Q: What is the target, and where does the binder sit?

A: It is a bacteriocin immunity protein from Lactococcus. The binder, a nanobody, sits on a mostly helical surface that mixes charged and hydrophobic side chains. All structures and outcomes here are computed predictions, not measurements.

Q: The target sequence is: MMGEKQVFNKQKTNDFKDLEREVLSELKDIIENSVTTNFEKEKVSIAVDLIEKGVSLSNVLRRLQITFVGKTQSPALKIFNKKISHYLRESQIFGTAFMGSTTSL

The starting nanobody is: EVQLVESGGGLVKPGGSLRLSCAASGFDLDGYSMAWFRQAPGKEREFVSKILLFGSTYYADSVKGRFTISRDNAKNSLYLQMNSLRAEDTAVYYCARYDVVREGDSIIWGQGTLVTVSS

Predicted structure:
Amino acid sequence: MMGEKQVFNKQKTNDFKDLEREVLSELKDIIENSVTTNFEKEKVSIAVDLIEKGVSLSNVLRRLQITFVGKTQSPALKIFNKKISHYLRESQIFGTAFMGSTTSL
Amino acid sequence: EVQLVESGGGLVKPGGSLRLSCAASGFDLDGYSMAWFRQAPGKEREFVSKILLFGSTYYADSVKGRFTISRDNAKNSLYLQMNSLRAEDTAVYYCARYDVVREGDSIIWGQGTLVTVSS
């Protein structure tokens, strides 16, 4: 179905831009959330800056998760990281299963 | 097996309402962007509404203010509340799951449910 494929392609491109915008909005809300710690605010602010400067969304979010490995997270950040987990798993198709080369924030 | 099953379609008079449901199995819909599309006879399938990972919603201009997308993660289901229905809303409605990071085969479709708006 030719018209159907054109709609899918255009919608998928818009969906990625819309997802990036949604993620930035969520991260900014986390920075303003009263339960977010100063350490979390610092790291999330770095993530926002990197995304706004054009660093890939999957790269930044993976590095944000690595930053909190073995650390207690506020409820707001914990919920965010859980919801984005599928996105990050799919992005690993282009990388190795070995995450040691990705740097914390 | 990943499946989406739509239900709730039917015959309704103009000005009426219907609620469509989409039951997901084989995955947690909470982890994906989800959408409704529709296809009227002789026309191309068109976007109706979407809901993103964190609950942001988007609507086609033709349905904005009349349709509401929502999801219930406990029931693993997506919904479309359709109010103030018009004849031009007559179509087969499809539930869809997006894999936003992957091209090509990342969209999963349901079988569709027919909505007929007629006097």
């Amino acid at each position: 179905m030719m018209g159907e494929k054109q709609v899918f392609n255009k919608q998928k491109t818009n969906d990625f831009k819309d997802l990036e915008r949604e993620v930035l909005s969520e991260l900014k809300d986390i920075i303003e959330n009263s339960v977010t710690t100063n350490f979390e605010k610092e790291k999330v602010s770095i993530a926002v800056d990197l995304i706004e400067k054009g660093v890939s969304l999957s790269n930044v979010l993976r590095r944000l998760q690595i930053t909190f490995v073995g650390k207690t997270q506020s409820p707001a950040l914990k919920i965010f990281n859980k919801k984005i987990s599928h996105y990050l798993r799919e992005s690993q198709i282009f990388g190795t299963a070995f995450m040691g080369s990705t740097t914390s924030l | 097996e990943v499946q989406l099953v739509e239900s709730g379609g039917g015959l309704v008079k103009p000005g009426g309402s219907l609620r469509l449901s989409c039951a997901a199995s084989g995955f947690d819909l909470d982890g994906y962007s989800m959408a409704w599309f529709r296809q009227a006879p002789g026309k191309e399938r068109e976007f109706v509404s979407k809901i993103l990972l964190f609950g942001s919603t988007y609507y086609a201009d033709s349905v904005k203010g009349r349709f509401t997308i929502s999801r219930d993660n406990a029931k693993n289901s997506l919904y479309l509340q359709m109010n103030s229905l018009r004849a031009e809303d007559t179509a087969v409605y499809y539930c869809a799951r997006y894999d936003v990071v992957r091209e090509g085969d990342s969209i999963i479709w349901g079988q569709g449910t027919l909505v007929t708006v007629s006097s």

Numbering runs sequentially along each chain, without an antibody scheme. Is the Y58K variant predicted to bind more strongly than the start?

A: No, about equally, so the start remains the working design. In CDR2, both tyrosine and lysine rest against target Asp18, although lysine brings a like charge near target Arg21. The aromatic ring seems dispensable.

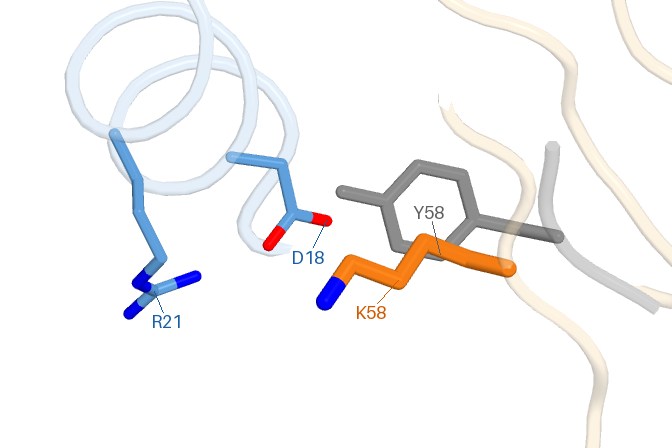
Y58K, with the old side chain gray, the new one orange, and target Asp18 and Arg21 blue. Throughout, dashed lines are the polar contacts of just the one model drawn; the description keeps to bonds found in a majority of the models.

Q: Is it correct that Y98M, S106Y and I107V together outperform the start in predicted binding?

A: Yes, and this becomes the working design. In CDR3, Met98 keeps contact with target Asp15 but leaves Gln11, while binder Tyr106 gains a hydrogen bond to that aspartate. Binder Val107 only grazes the target. The new bond may help, but the pose shifts and no substitution can take sole credit.

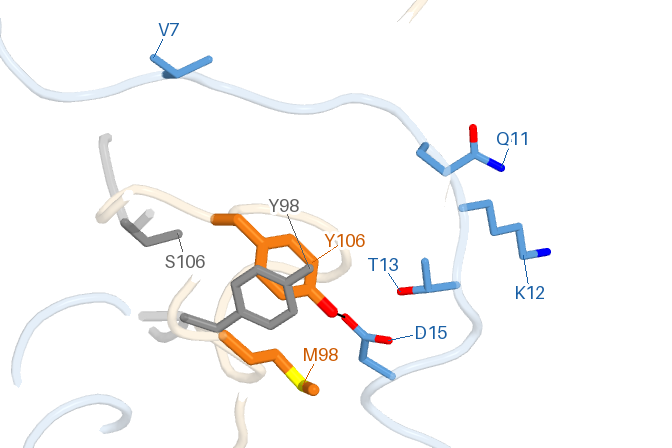
Y98M and S106Y near target Gln11, Lys12 and Asp15.

Q: Is combining Y58Q, D105A and Y106T neutral for modelled binding?

A: No, it is detrimental, and is dropped. Binder Gln58 hydrogen-bonds to target Asp18, and Ala105 remains peripheral in CDR3. Binder Thr106 loses the tyrosine's bond to target Asp15, perhaps for lack of reach, though the three effects cannot be separated.

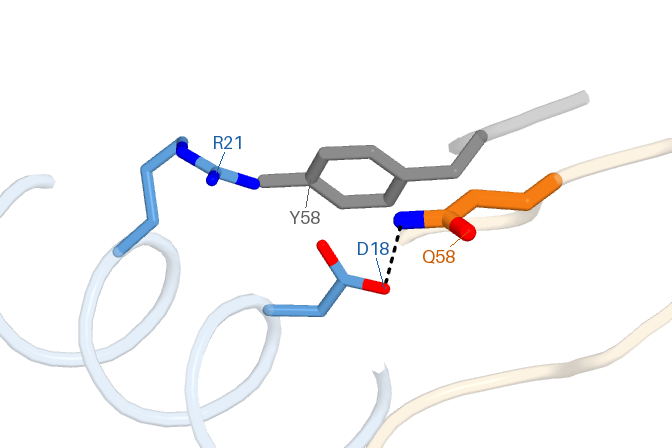
Y58Q beside target Asp18 and Arg21.

Q: Does L52R reduce predicted affinity?

A: Yes, sharply, so leucine stays. Arginine touches the same target residues, Asp18 and Glu22, without forming a salt bridge. The pose moves, and binder Ser56 loses its backbone hydrogen bond to Glu22. A long side chain may fit poorly here despite its complementary charge.

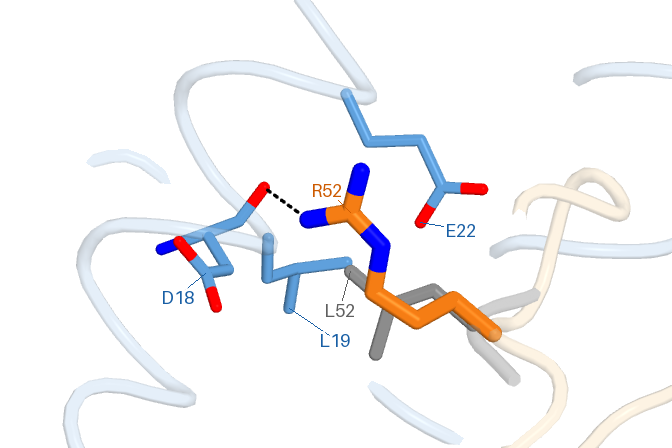
L52R among target Asp18, Leu19 and Glu22.

Q: Is the S56N variant expected to be a stronger binder than the working design?

A: No, weaker, and serine is kept. Asparagine preserves the backbone hydrogen bond to target Glu22 but loses the side-chain one. Serine's short hydroxyl appears better placed to meet that carboxylate.

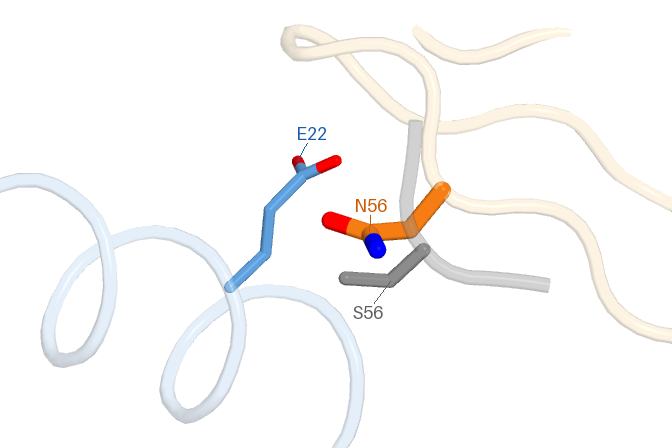
S56N next to target Glu22.

Q: Does the variant with K50D, E103L and Y106D outperform the working design?

A: No, it is predicted to do far worse and is discarded. It has no reliable pose, so only the old contacts offer clues. Binder Lys50 pairs with target Asp15 and Asp18, binder Glu103 bonds to the backbone of target Phe16, and binder Tyr106 bonds to Asp15. Two new carboxylates facing this acidic patch would plausibly be repelled.

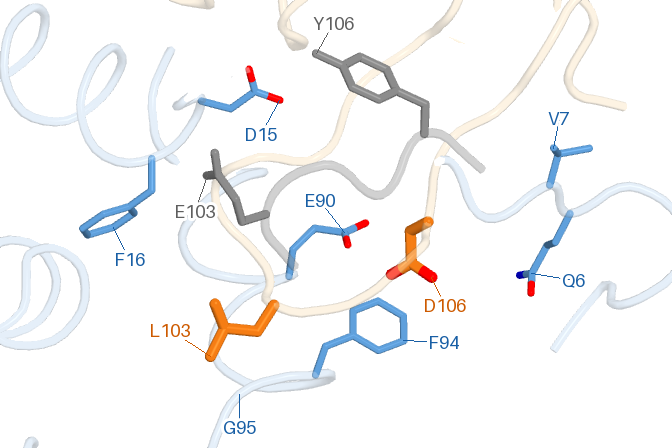
E103L and Y106D laid onto the earlier design's pose, near target Asp15, Phe16 and Phe94.

Q: Is F54I neutral as far as predicted binding goes?

A: No, it is very detrimental, so Phe54 stays in the binder. Its ring lies among target Glu22, Glu26, Phe80, Lys83 and Ile84, whereas isoleucine reaches only target Val23 in a shifted pose. The salt bridge from binder Asp30 to target Lys83 also goes. A smaller, branched side chain probably cannot fill this space between helices.

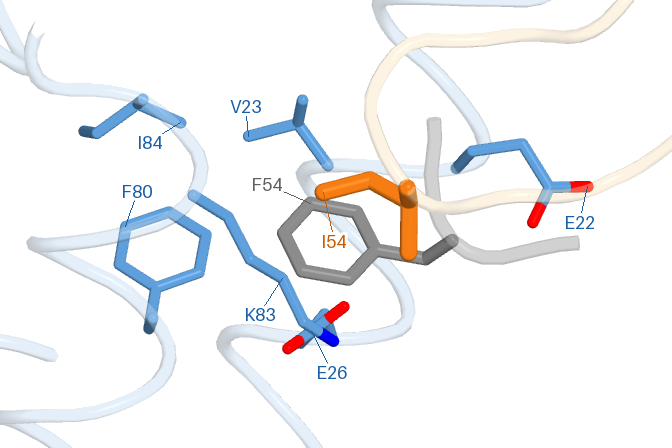
F54I with target Glu22, Val23, Glu26, Phe80, Lys83 and Ile84.

Q: Do Y32H, L52H and S56Y together reduce computed affinity?

A: Yes, greatly, and none is kept. Binder His32 touches target Ser91, giving up the tyrosine's hydrogen bond to target His86. Binder His52 gains a hydrogen bond to target Glu22, but Tyr56 in the same loop loses serine's bonds to it. Any of the three could contribute.

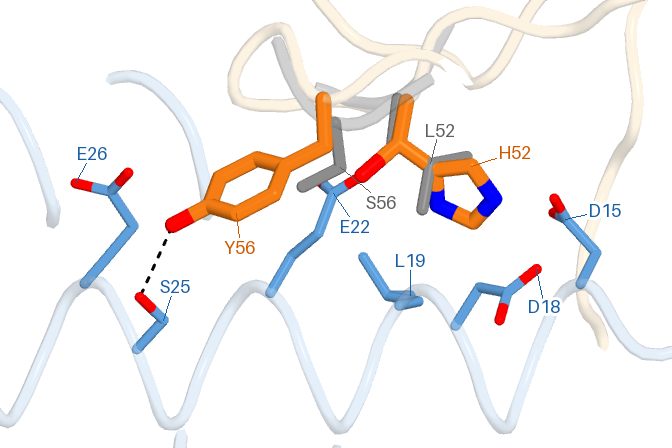
L52H and S56Y facing target Asp15, Asp18, Leu19 and Glu22.

Q: Is the V107F variant predicted to be a stronger binder?

A: Yes, and it becomes the working design. Where valine only skims the target, phenylalanine lies against target Asn9 and makes a backbone-to-backbone hydrogen bond with Val7. As the pose shifts, binder Asp105 also pairs its backbone with Asn9, and binder Val100 and Arg102 meet target Phe16. The ring may help by reseating CDR3.

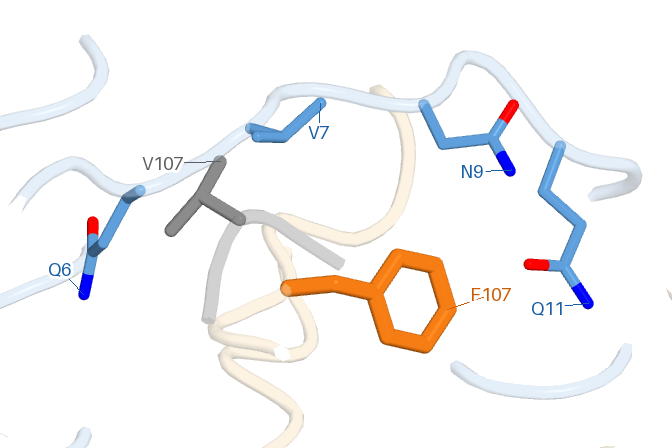
V107F alongside target Gln6, Val7, Asn9 and Gln11.

Q: Is it correct that adding Y58K, Y106E and F107P improves on that design?

A: No, the variant underperforms in the predictions and is set aside. Binder Tyr106 now rests on target Gln6, Phe8 and Phe94, contacts that glutamate gives up. Binder Pro107, with no backbone NH to donate, loses the hold on target Val7 and Asn9. Since Y58K alone makes little difference in the first step, the CDR3 substitutions are the likelier cause.

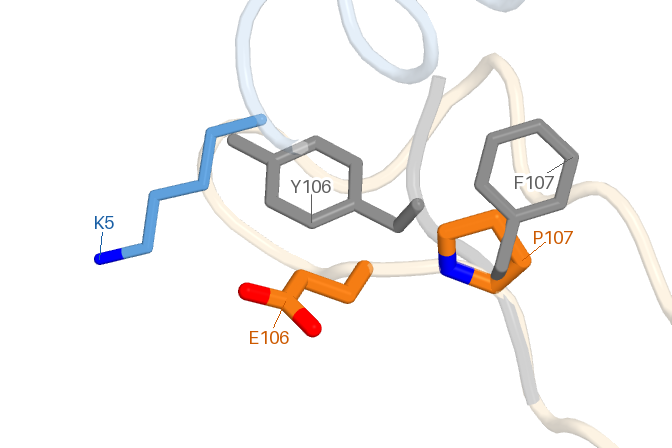
Y106E and F107P near target Lys5, with the old binder laid onto the new pose.

Q: Is the combination of L52I, S56F and R97N neutral?

A: No, it severely harms predicted binding, and the working design stands. Binder Ile52 still touches target Asp18, and binder position 97 remains marginal. Binder Phe56 leans on target Glu22 without serine's hydrogen bonds. That loss echoes S56N, although this step does not isolate it.

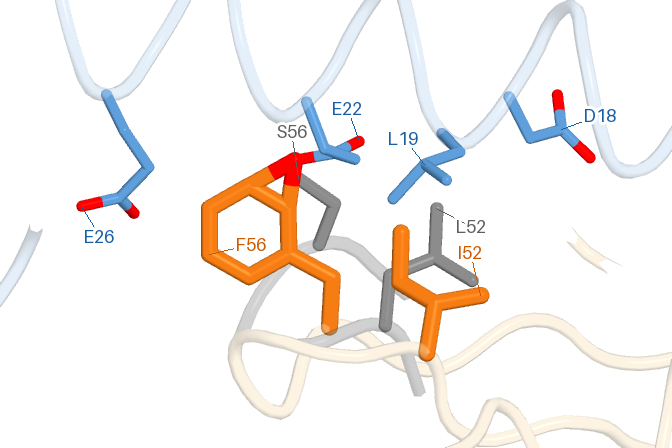
L52I and S56F with target Asp18, Leu19, Glu22 and Glu26.

Q: Does K50N reduce the binder's expected affinity?

A: Yes, by a lot, so lysine is retained. Its salt bridges to target Asp15 and Asp18 give way to a hydrogen bond with Asp15, and the pose moves. This suggests that the acidic pair needs a positive charge with enough reach, and that polarity alone is insufficient.

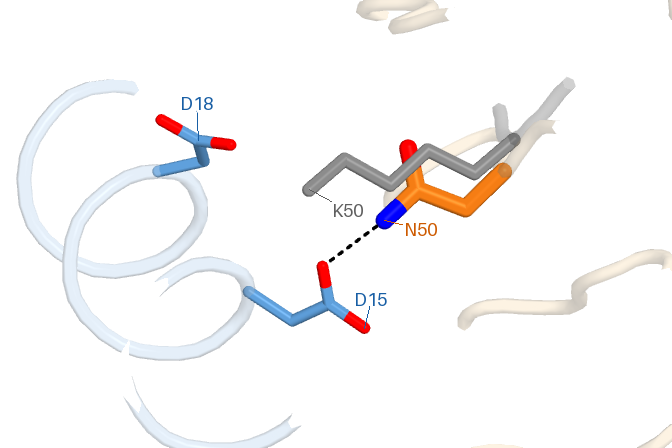
K50N opposite target Asp15 and Asp18.

Q: Is the R102S variant modelled as a stronger binder?

A: No, roughly equivalent, so it is not adopted. Serine touches target Phe16 just as arginine does, suggesting that the charge adds little here. Binder Phe107 loses its backbone bond to target Val7 without evident cost.

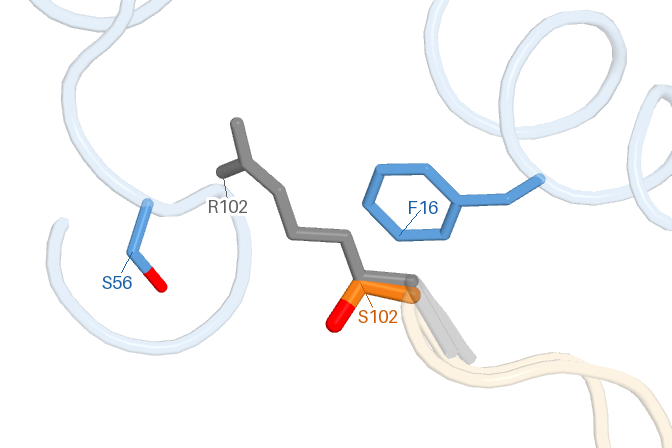
R102S with the target's Phe16 and Ser56.

Q: Does S56Y alone outperform the working design in predicted binding?

A: No, it underperforms and is dropped. Tyrosine makes new hydrogen bonds to target Ser25 and Glu26, but serine's bonds to target Glu22 vanish, along with those from the backbones of binder Leu53 and Gly55. The new bonds apparently do not repay the disruption around Glu22.

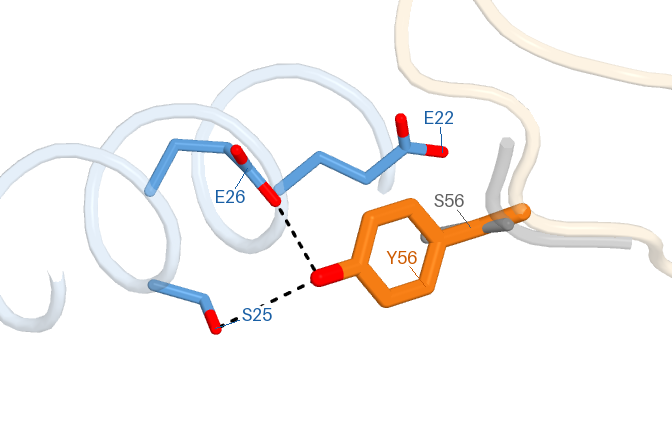
S56Y beside target Glu22, Ser25 and Glu26.

Q: Are D30Q, S56Y and F107Y together neutral for computed binding?

A: No, they are detrimental, and none carries forward. Binder Gln30 loses the salt bridge to target Lys83. Binder Tyr56 again reaches target Ser25 and Glu26 but lacks the side-chain bond to Glu22. Binder Tyr107 trades target Val7 and Asn9 for Phe8 and Asp15. Because S56Y is unfavorable alone, the effect of the other two is unclear.

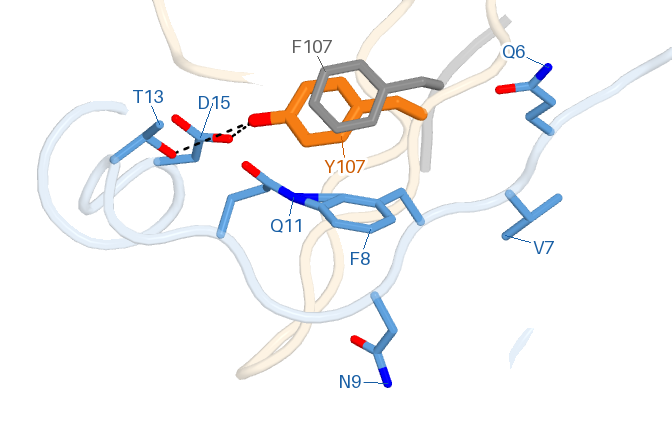
F107Y near target Val7, Phe8, Asn9 and Asp15.

Q: Does D99L reduce predicted affinity?

A: No, it raises it, and joins the working design. Binder Asp99 holds a negative charge close to target Glu90. Leucine keeps that contact and also nestles against target Tyr87 and Phe94, while binder Tyr32 gains a hydrogen bond to Glu90. Relieving repulsion and covering aromatic surface probably both help.

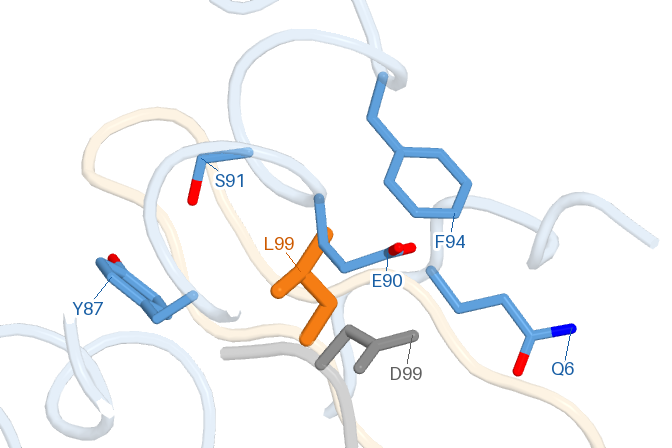
D99L among target Tyr87, Glu90, Ser91 and Phe94.

Q: Which design ranks best overall?

A: The one carrying Y98M, D99L, S106Y and I107F, the last by way of valine. It is predicted to bind far better than the start, with a confidently modelled interface.

Its sequence is: EVQLVESGGGLVKPGGSLRLSCAASGFDLDGYSMAWFRQAPGKEREFVSKILLFGSTYYADSVKGRFTISRDNAKNSLYLQMNSLRAEDTAVYYCARMLVVREGDYFIWGQGTLVTVSS

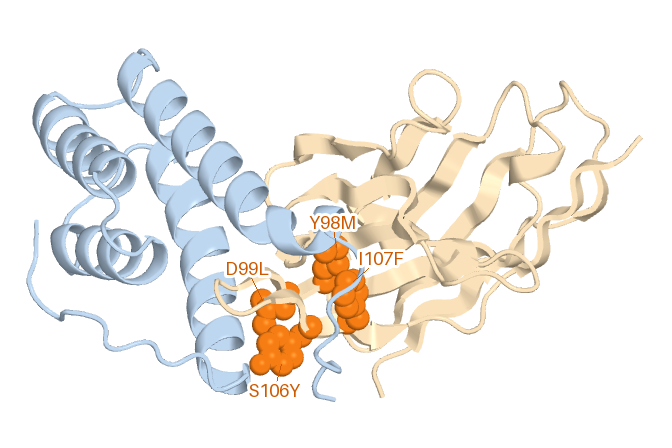
The final complex, with the target pale blue, the binder pale orange and side chains that differ from the start as orange spheres.

Q: What does this target want from a binder?

A: The predictions favor an interface anchored by CDR2. Binder Lys50 supplies a positive charge for target Asp15 and Asp18, and binder Phe54 sets an aromatic ring against target Phe80, Lys83 and Ile84. The binder's small Ser56 and the backbone of residues 53 to 56 hold target Glu22, with leucine preferred at binder position 52. In CDR1, Asp30 pairs with target Lys83 and Tyr32 with target Glu90, though neither is varied alone.

In CDR3, the predictions favor a hydrophobic Leu99 against target Tyr87 and Phe94, and the best design also places Tyr106 on that phenylalanine. Phe107 is preferred to valine, although it has no steady contact in the final complex, so its role is uncertain. Binder positions 58 and 102 tolerate the single substitutions tried.

The changes to avoid, by these predictions, are removing the binder's charge at 50, putting arginine at 52, losing the ring at 54, enlarging the side chain at 56, and placing acidic residues against the target's own acids.